The target was the human probable ATP-dependent RNA helicase DDX59.

Target sequence: NVRQIILWVEDPAKKKKLFEILNDKKLFKPPVLVFVDCKLGADLLSEAVQKITGLKSISIHSEKSQIERKNILKGLLEGDYEVVVSTGVLGRGLDLISVRLVVNFDMPSSMDEYVHQIGRVGRLGQNGTAITFINNNSKRLFWDIAKRVKPTGSILPPQLLNSP

Starting nanobody, numbered sequentially along the chain: QVQLQESGGGLVQPGSSLRLSCAASGFTFDSYAMHWVRQAPGKGPEWVSSIRGSGGDTNYATSVKGRFSISRDNPSKTLYLQMNSLRPEDSAVYYCARWGYDSRHYELSGFDYRGQGTQVTVSS

Folding the sequences together gives this model.
């Protein structure tokens, strides 16, 4: 069971919002999965999280070998990492872990990918939260995201609801 | 406005101790990892130590490990560096710093805020 929170966040403000989430005692339940659009973005944001907050952070994406990805997942389960920043498609090794917080730093390009990413939360009956940053760059998905999230009772951003 | 102000430096003999302080204001201090960076004349900046926002995990450059101790007091928004067994090669201006970020999507902007620094001179 996944609480889905949609936040209106313009691209220049996304890092600030992420750091606010990671510092919020009610939301931050390590380990946390953070999804981004690209491999370089995963590396850069992971470094930013570690340097700005001091949280143990690592990236995972297709340029990591299968052995590296397996070791990262082992370290995650052993508490070596508090934040993992990943691209969506290449996060399949993440299917083996249960997390209580996912942040879609970048809104995925399709609703199928969205559903896959939030599915990392709440596995095996655990409750969890998925937070997604949205803005006009994902306008074509506004109706679909509203249709999925409204029945959960979560409040949607007025900028999304009032979009023509 | 973010401000960082260092103090506690001085002229000391080898083997002496000093404790540096950094007063922080204008940001949520306990949310940021804090760092000490030093710069000797004619050299580039050298990272010395870091401490996690909550005050836990600390890290040190190899050159100071075992001699320097970083700490913080989050209620008073103060960062400290206890420097023991000082050597002439520790002579530098010491800055406290935090990493910054800008409007670019993922990137850091480098160390974003530094004060004027505090001079440490170790000579016989």
């Amino acid at each position: 069971n996944v609480r889905q929170i949609i936040l209106w966040v313009e691209d220049p403000a996304k890092k600030k919002k992420l750091f606010e989430i990671l510092n919020d005692k009610k939301l931050f339940k390590p380990p946390v999965l953070v999804f981004v659009d690209c491999k370089l973005g995963a590396d850069l944001l992971s470094e930013a999280v570690q340097k700005i907050t001091g949280l143990k952070s690592i990236s995972i994406h297709s340029e990591k070998s299968q052995i590296e990805r397996k070791n990262i997942l082992k370290g995650l389960l052993e508490g070596d990492y508090e934040v993992v920043v990943s691209t969506g498609v290449l996060g399949r090794g993440l299917d083996l872990i249960s997390v209580r917080l996912v942040v879609n730093f970048d809104m995925p390009s399709s609703m199928d990918e969205y559903v896959h990413q939030i599915g990392r939360v709440g596995r095996l009956g655990q409750n969890g939260t998925a937070i997604t940053f949205i803005n006009n760059n994902s306008k074509r998905l506004f109706w679909d995201i509203a249709k999925r999230v409204k029945p959960t009772g979560s409040i949607l951003p007025p900028q999304l609801l009032n979009s023509p | 406005q973010v401000q960082l102000q260092e103090s506690g430096g001085g002229l000391v003999q080898p083997g002496s101790s000093l404790r540096l302080s950094c007063a922080a204001s204008g940001f949520t201090f306990d949310s940021y990892a804090m760092h000490w960076v030093r710069q000797a004349p004619g050299k580039g900046p050298e990272w010395v130590s870091s401490i996690r926002g909550s005050g836990g995990d600390t890290n040190y450059a190899t050159s100071v490990k075992g001699r320097f101790s970083i700490s913080r007091d989050n209620p008073s928004k103060t960062l400290y560096l206890q420097m023991n067994s000082l050597r002439p090669e520790d002579s530098a201006v010491y800055y406290c710093a935090r990493w910054g970020y800008d409007s670019r999507h993922y990137e850091l902007s480098g160390f974003d805020y530094r004060g004027q620094g505090t001079q440490v001179t170790v000579s016989s």

All structures and effects on binding described here were computed rather than measured.

## Arg104Ala

The predicted grip of the Arg104Ala variant, altered in CDR3, was no tighter or looser than that of the starting design. Arginine had hydrogen-bonded to target Lys15 through its backbone, and alanine did the same, suggesting that the long, charged side chain was dispensable. The starting design remained the current lead.

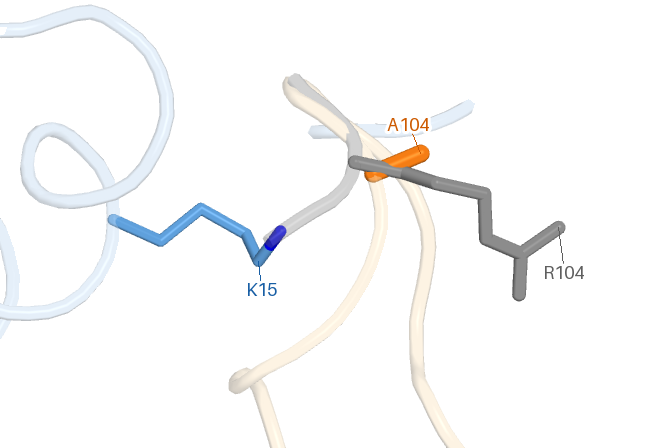
Arg104Ala beside target Lys15, with the old side chain in gray, the new one in orange and the target residue in blue. Throughout, dashed lines are the polar contacts of just the one model drawn; the discussion ignores those that don't recur across predictions.

## Arg104Trp

With Arg104Trp, binding was expected to stay about level with the current lead. Tryptophan gave up the backbone hydrogen bond and lay against target Lys15, Leu44 and Leu45. The pose shifted, bringing binder Ser31 and Tyr32 onto target Phe19 but breaking the bond from Ser31 to target Asn23. Gains and losses may have cancelled, and the change was not kept.

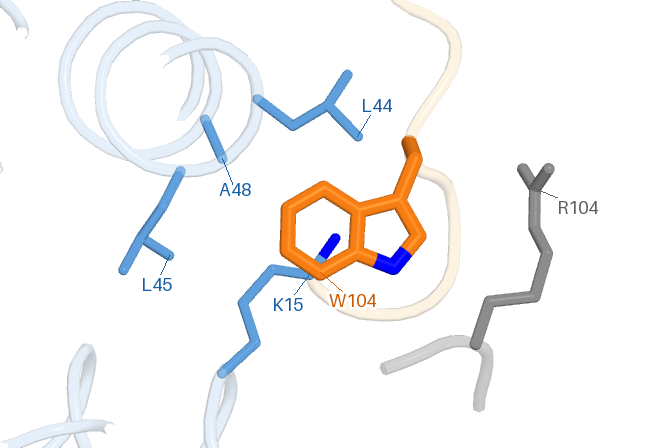
Arg104Trp with target Lys15, Leu44, Leu45 and Ala48, the old binder superimposed on the new pose.

## Tyr101Ser

Next came Tyr101Ser in CDR3, which worsened predicted binding. Tyrosine had rested against target Lys15, Lys16, Phe19 and Ile52, whereas serine only grazed Lys15. A broad ring probably suited this patch of hydrophobic residues and lysine methylene groups, which serine was too short to cover. Tyr101 was retained.

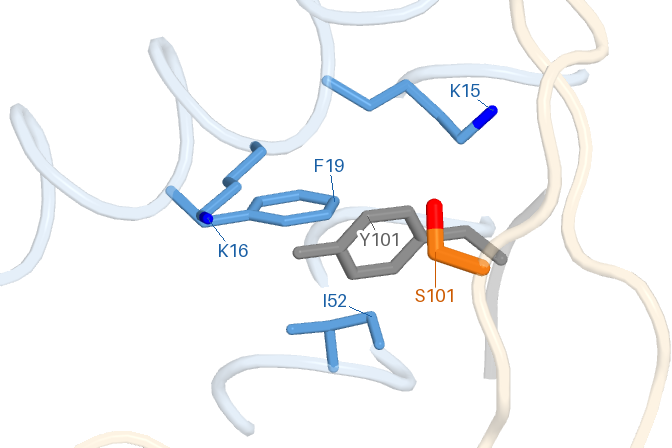
Tyr101Ser with target Lys15, Lys16, Phe19 and Ile52.

## Arg104Gly

In terms of modelled binding, Arg104Gly was an improvement over the current lead. The backbone hydrogen bond to target Lys15 survived, while binder Ser103 replaced Asp102 as another partner of that lysine. Binder His35 gained a bond to the backbone of target Lys51, although binder Ser31 lost its bond to target Asn23. Since alanine had brought no gain, glycine's backbone freedom was a likelier cause than removal of the charge. This variant became the current lead.

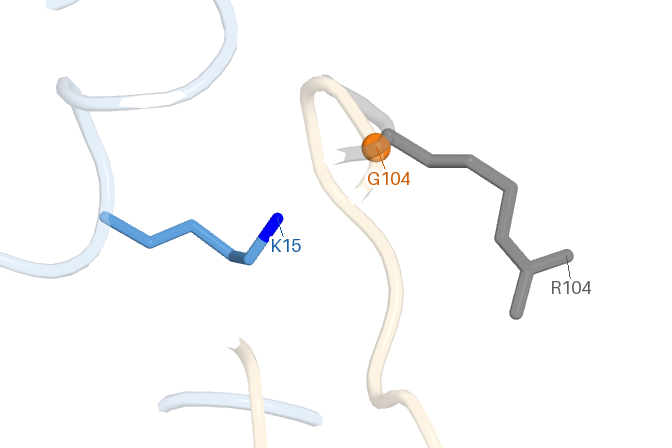
Arg104Gly beside target Lys15.

## Trp99Asn

The Trp99Asn change in CDR3 seemed to hurt predicted binding severely. Tryptophan had covered target Lys51 and Ile52, but with asparagine the nanobody could not be placed reliably on the target. Loss of a large nonpolar surface was a plausible cause, though there were no dependable new contacts to examine. The change was discarded.

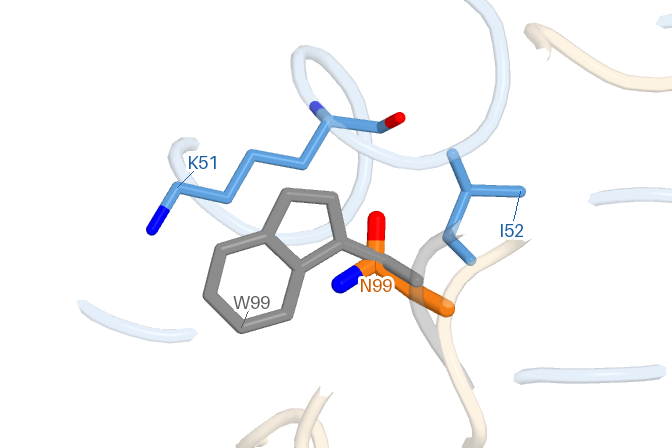
Trp99Asn with target Lys51 and Ile52.

## His105Lys

The CDR3 variant His105Lys was expected to bind about as tightly as the current lead. Histidine had touched target Asp11 and hydrogen-bonded to target Asp106. Lysine formed salt bridges with both and contacted target Phe105, but its positive charge came close to target Lys14. That repulsion, together with the lost bond from binder His35 to target Lys51, may have offset the new ion pairs. His105 stayed.

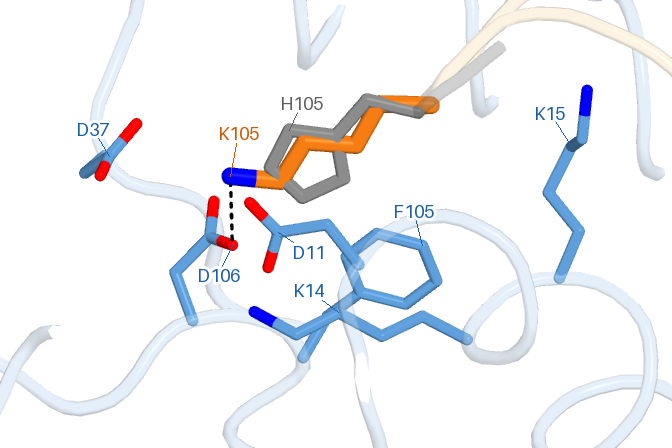
His105Lys with target residues including Asp11, Lys14, Phe105 and Asp106.

## Trp99Phe

The computed grip of the Trp99Phe variant was essentially unchanged. Phenylalanine kept the contact with target Lys51 but no longer reached Ile52, while binder His35 also settled against that lysine. A single aromatic ring apparently sufficed where asparagine had not. The current lead kept its tryptophan.

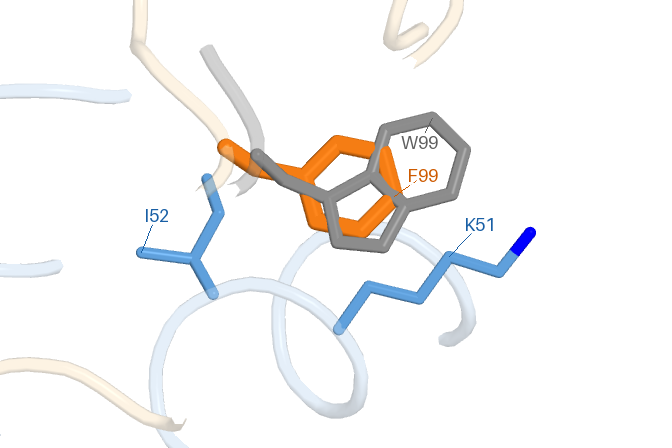
Trp99Phe with target Lys51 and Ile52.

## Trp99Tyr

Once Trp99Tyr was introduced, binding was expected to increase relative to the current lead. Like phenylalanine, tyrosine lay against target Lys51 alone. In CDR1, binder Ser31 left target Asn23 and, along with binder Tyr32, met target Phe19. The hydroxyl may have suited the partly polar surroundings of a lysine, but no hydrogen bond from it appeared, so the contacts did not fully explain its advantage. Tyr99 was carried forward with Gly104.

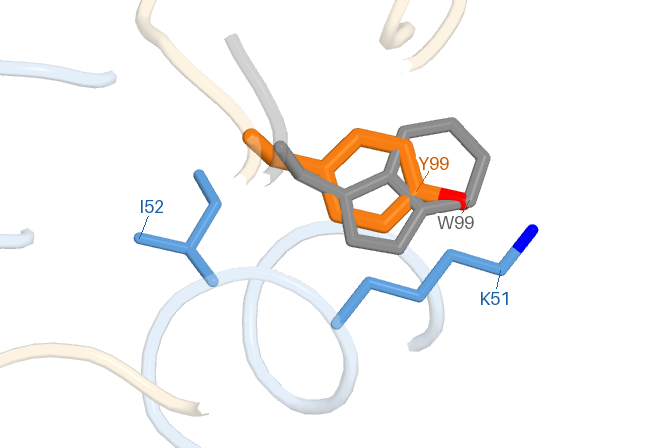
Trp99Tyr with target Lys51 and Ile52.

## Ser31Arg

Next came Ser31Arg in CDR1, which left predicted binding about where it was. Serine had touched target Phe19; arginine lay against target Asn23 instead, and binder Tyr32 also lost contact with Phe19. The added charge formed no salt bridge, so the change appeared to trade one modest contact for another. It was not adopted.

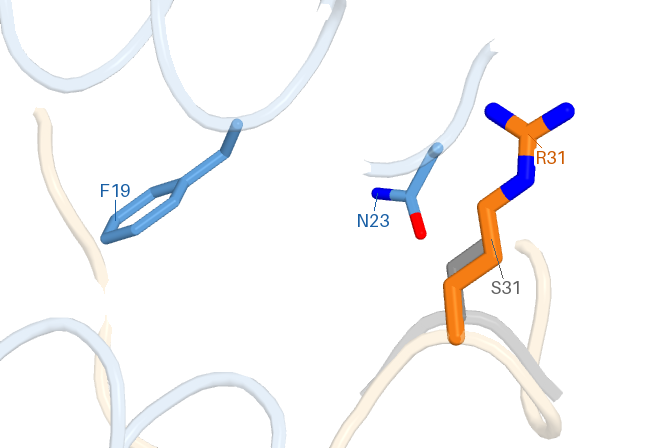
Ser31Arg with target Phe19 and Asn23.

## Leu108Trp

For modelled binding, Leu108Trp in CDR3 was a large step backward from the current lead. Leucine had fitted against Ala48, Lys51 and Ile52 on a target helix. Tryptophan added target Leu44 and Glu47 but let go of Ile52. Binder Tyr106 also lost target Leu45, and binder Ser31 and Tyr32 lost target Phe19. The bulky indole probably disturbed the surrounding fit by more than a new hydrogen bond from binder Tyr99 to target Lys51 could repay. Leu108 was retained.

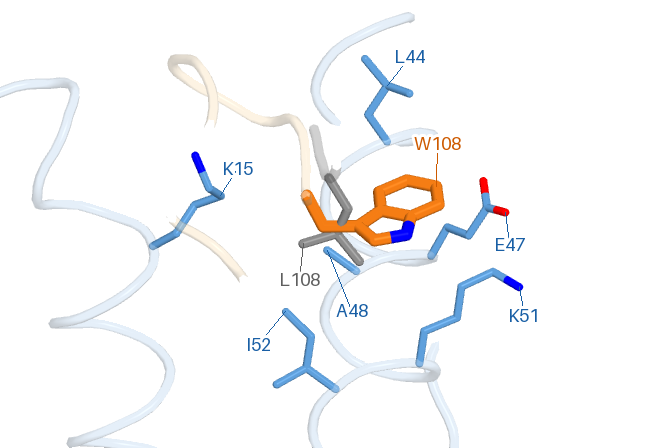
Leu108Trp with target Lys15, Leu44, Glu47, Ala48, Lys51 and Ile52.

## Ser31His

The Ser31His change seemed to help predicted binding. Residue 31 left target Phe19 for Asn23, resting against it and forming a backbone hydrogen bond. Binder Gly53 gained a main-chain bond with target Thr53, the backbone of binder Tyr101 bonded to target Lys15, and binder His105 touched target Lys14. Arginine had also reached Asn23 without benefit, so the gain may have come from better seating of all three loops. This variant became the current lead.

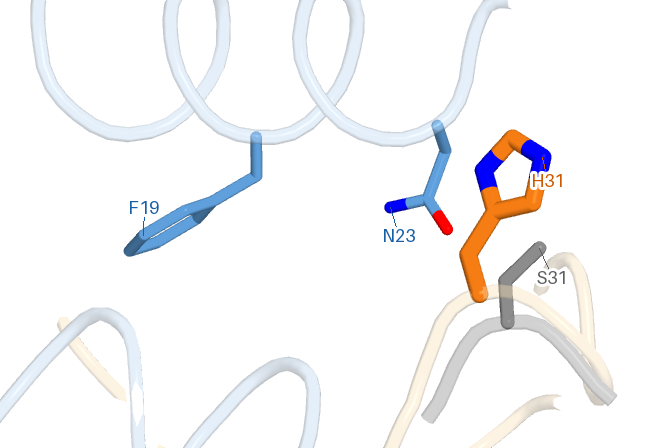
Ser31His with target Phe19 and Asn23.

## Tyr99Gly

The Tyr99Gly variant was expected to bind far more weakly than the current lead. In that lead, tyrosine contacted both target Lys51 and Ile52; with glycine, no trustworthy arrangement of the complex emerged. Together with the asparagine result, this suggested that the position needed a substantial side chain, such as an aromatic ring. Tyr99 stayed.

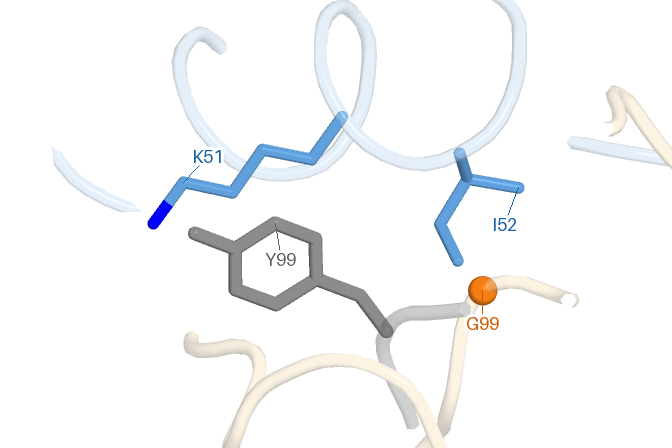
Tyr99Gly with target Lys51 and Ile52.

## His31Tyr

The predicted grip of the His31Tyr variant was looser than that of the current lead. Tyrosine still touched target Asn23 but lacked the backbone hydrogen bond to it. The bonds from binder Gly53 to target Thr53 and from binder Tyr101 to target Lys15 vanished too. The larger ring apparently could not support the seating that histidine allowed, and His31 was kept.

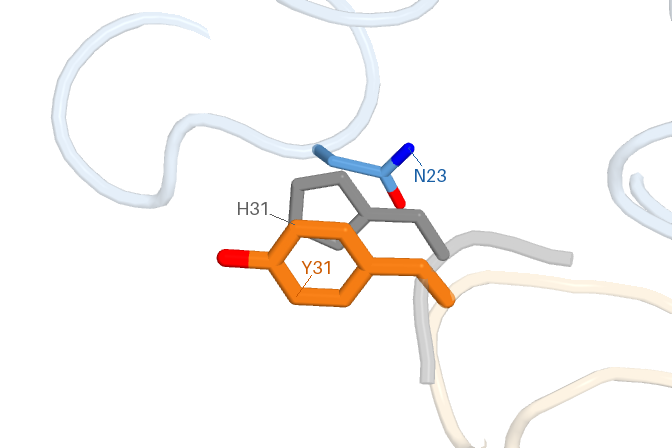
His31Tyr beside target Asn23.

## Ala33Trp

With Ala33Trp in CDR1, binding was expected to fall sharply relative to the current lead. Alanine had shared a main-chain hydrogen bond with target Ile52, whereas the tryptophan variant yielded no reliable binding geometry. Such a bond draws two backbones close together, probably leaving too little room for an indole. The change was rejected.

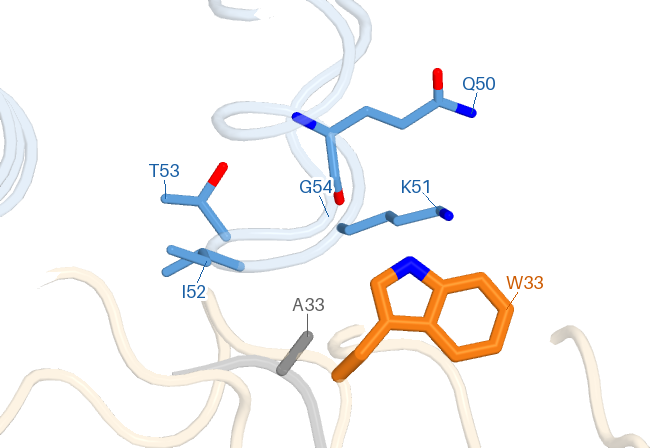
Ala33Trp with target Gln50, Lys51, Ile52, Thr53 and Gly54.

## The resulting design and the target's preferences

The best design overall combined Ser31His, Trp99Tyr and Arg104Gly. It was predicted to bind far better than the starting nanobody, and its interface was modelled with confidence.

Final sequence: QVQLQESGGGLVQPGSSLRLSCAASGFTFDHYAMHWVRQAPGKGPEWVSSIRGSGGDTNYATSVKGRFSISRDNPSKTLYLQMNSLRPEDSAVYYCARYGYDSGHYELSGFDYRGQGTQVTVSS

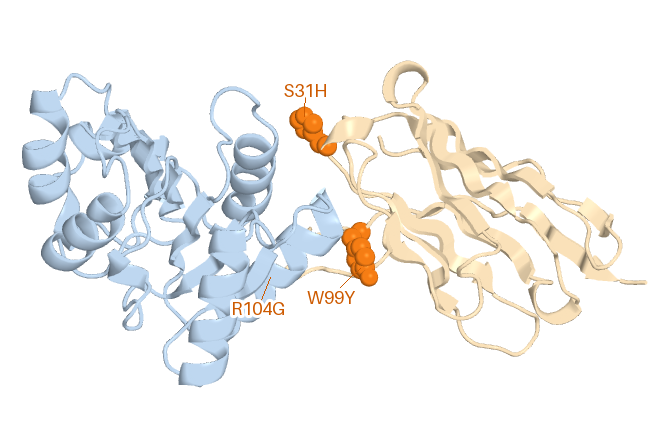
The whole final complex, with the target in pale blue, the binder in pale orange and the side chains that differ from the start as orange spheres.

The predictions favored an interface carried largely by CDR3 against the target's helices. They called for an aromatic ring at binder position 99, preferably tyrosine, against target Lys51; tyrosine at 101 over target Lys15, Lys16, Phe19 and Ile52; and leucine at 108 beside target Ala48 and Ile52. Glycine was preferred at 104, within a loop that held target Lys15 through backbone hydrogen bonds, while histidine and lysine served about equally at 105. In CDR1, the predictions favored histidine at 31 and the small alanine at 33.

Binder Tyr106 made broad contacts around target Leu44, Leu45 and Phe105, and binder Arg52 formed a salt bridge with target Glu82, but neither was varied, so their importance remained untested. The changes to avoid, by these predictions, were small side chains at binder positions 99 and 101, tryptophan at 33 and 108, and tyrosine in place of histidine at 31.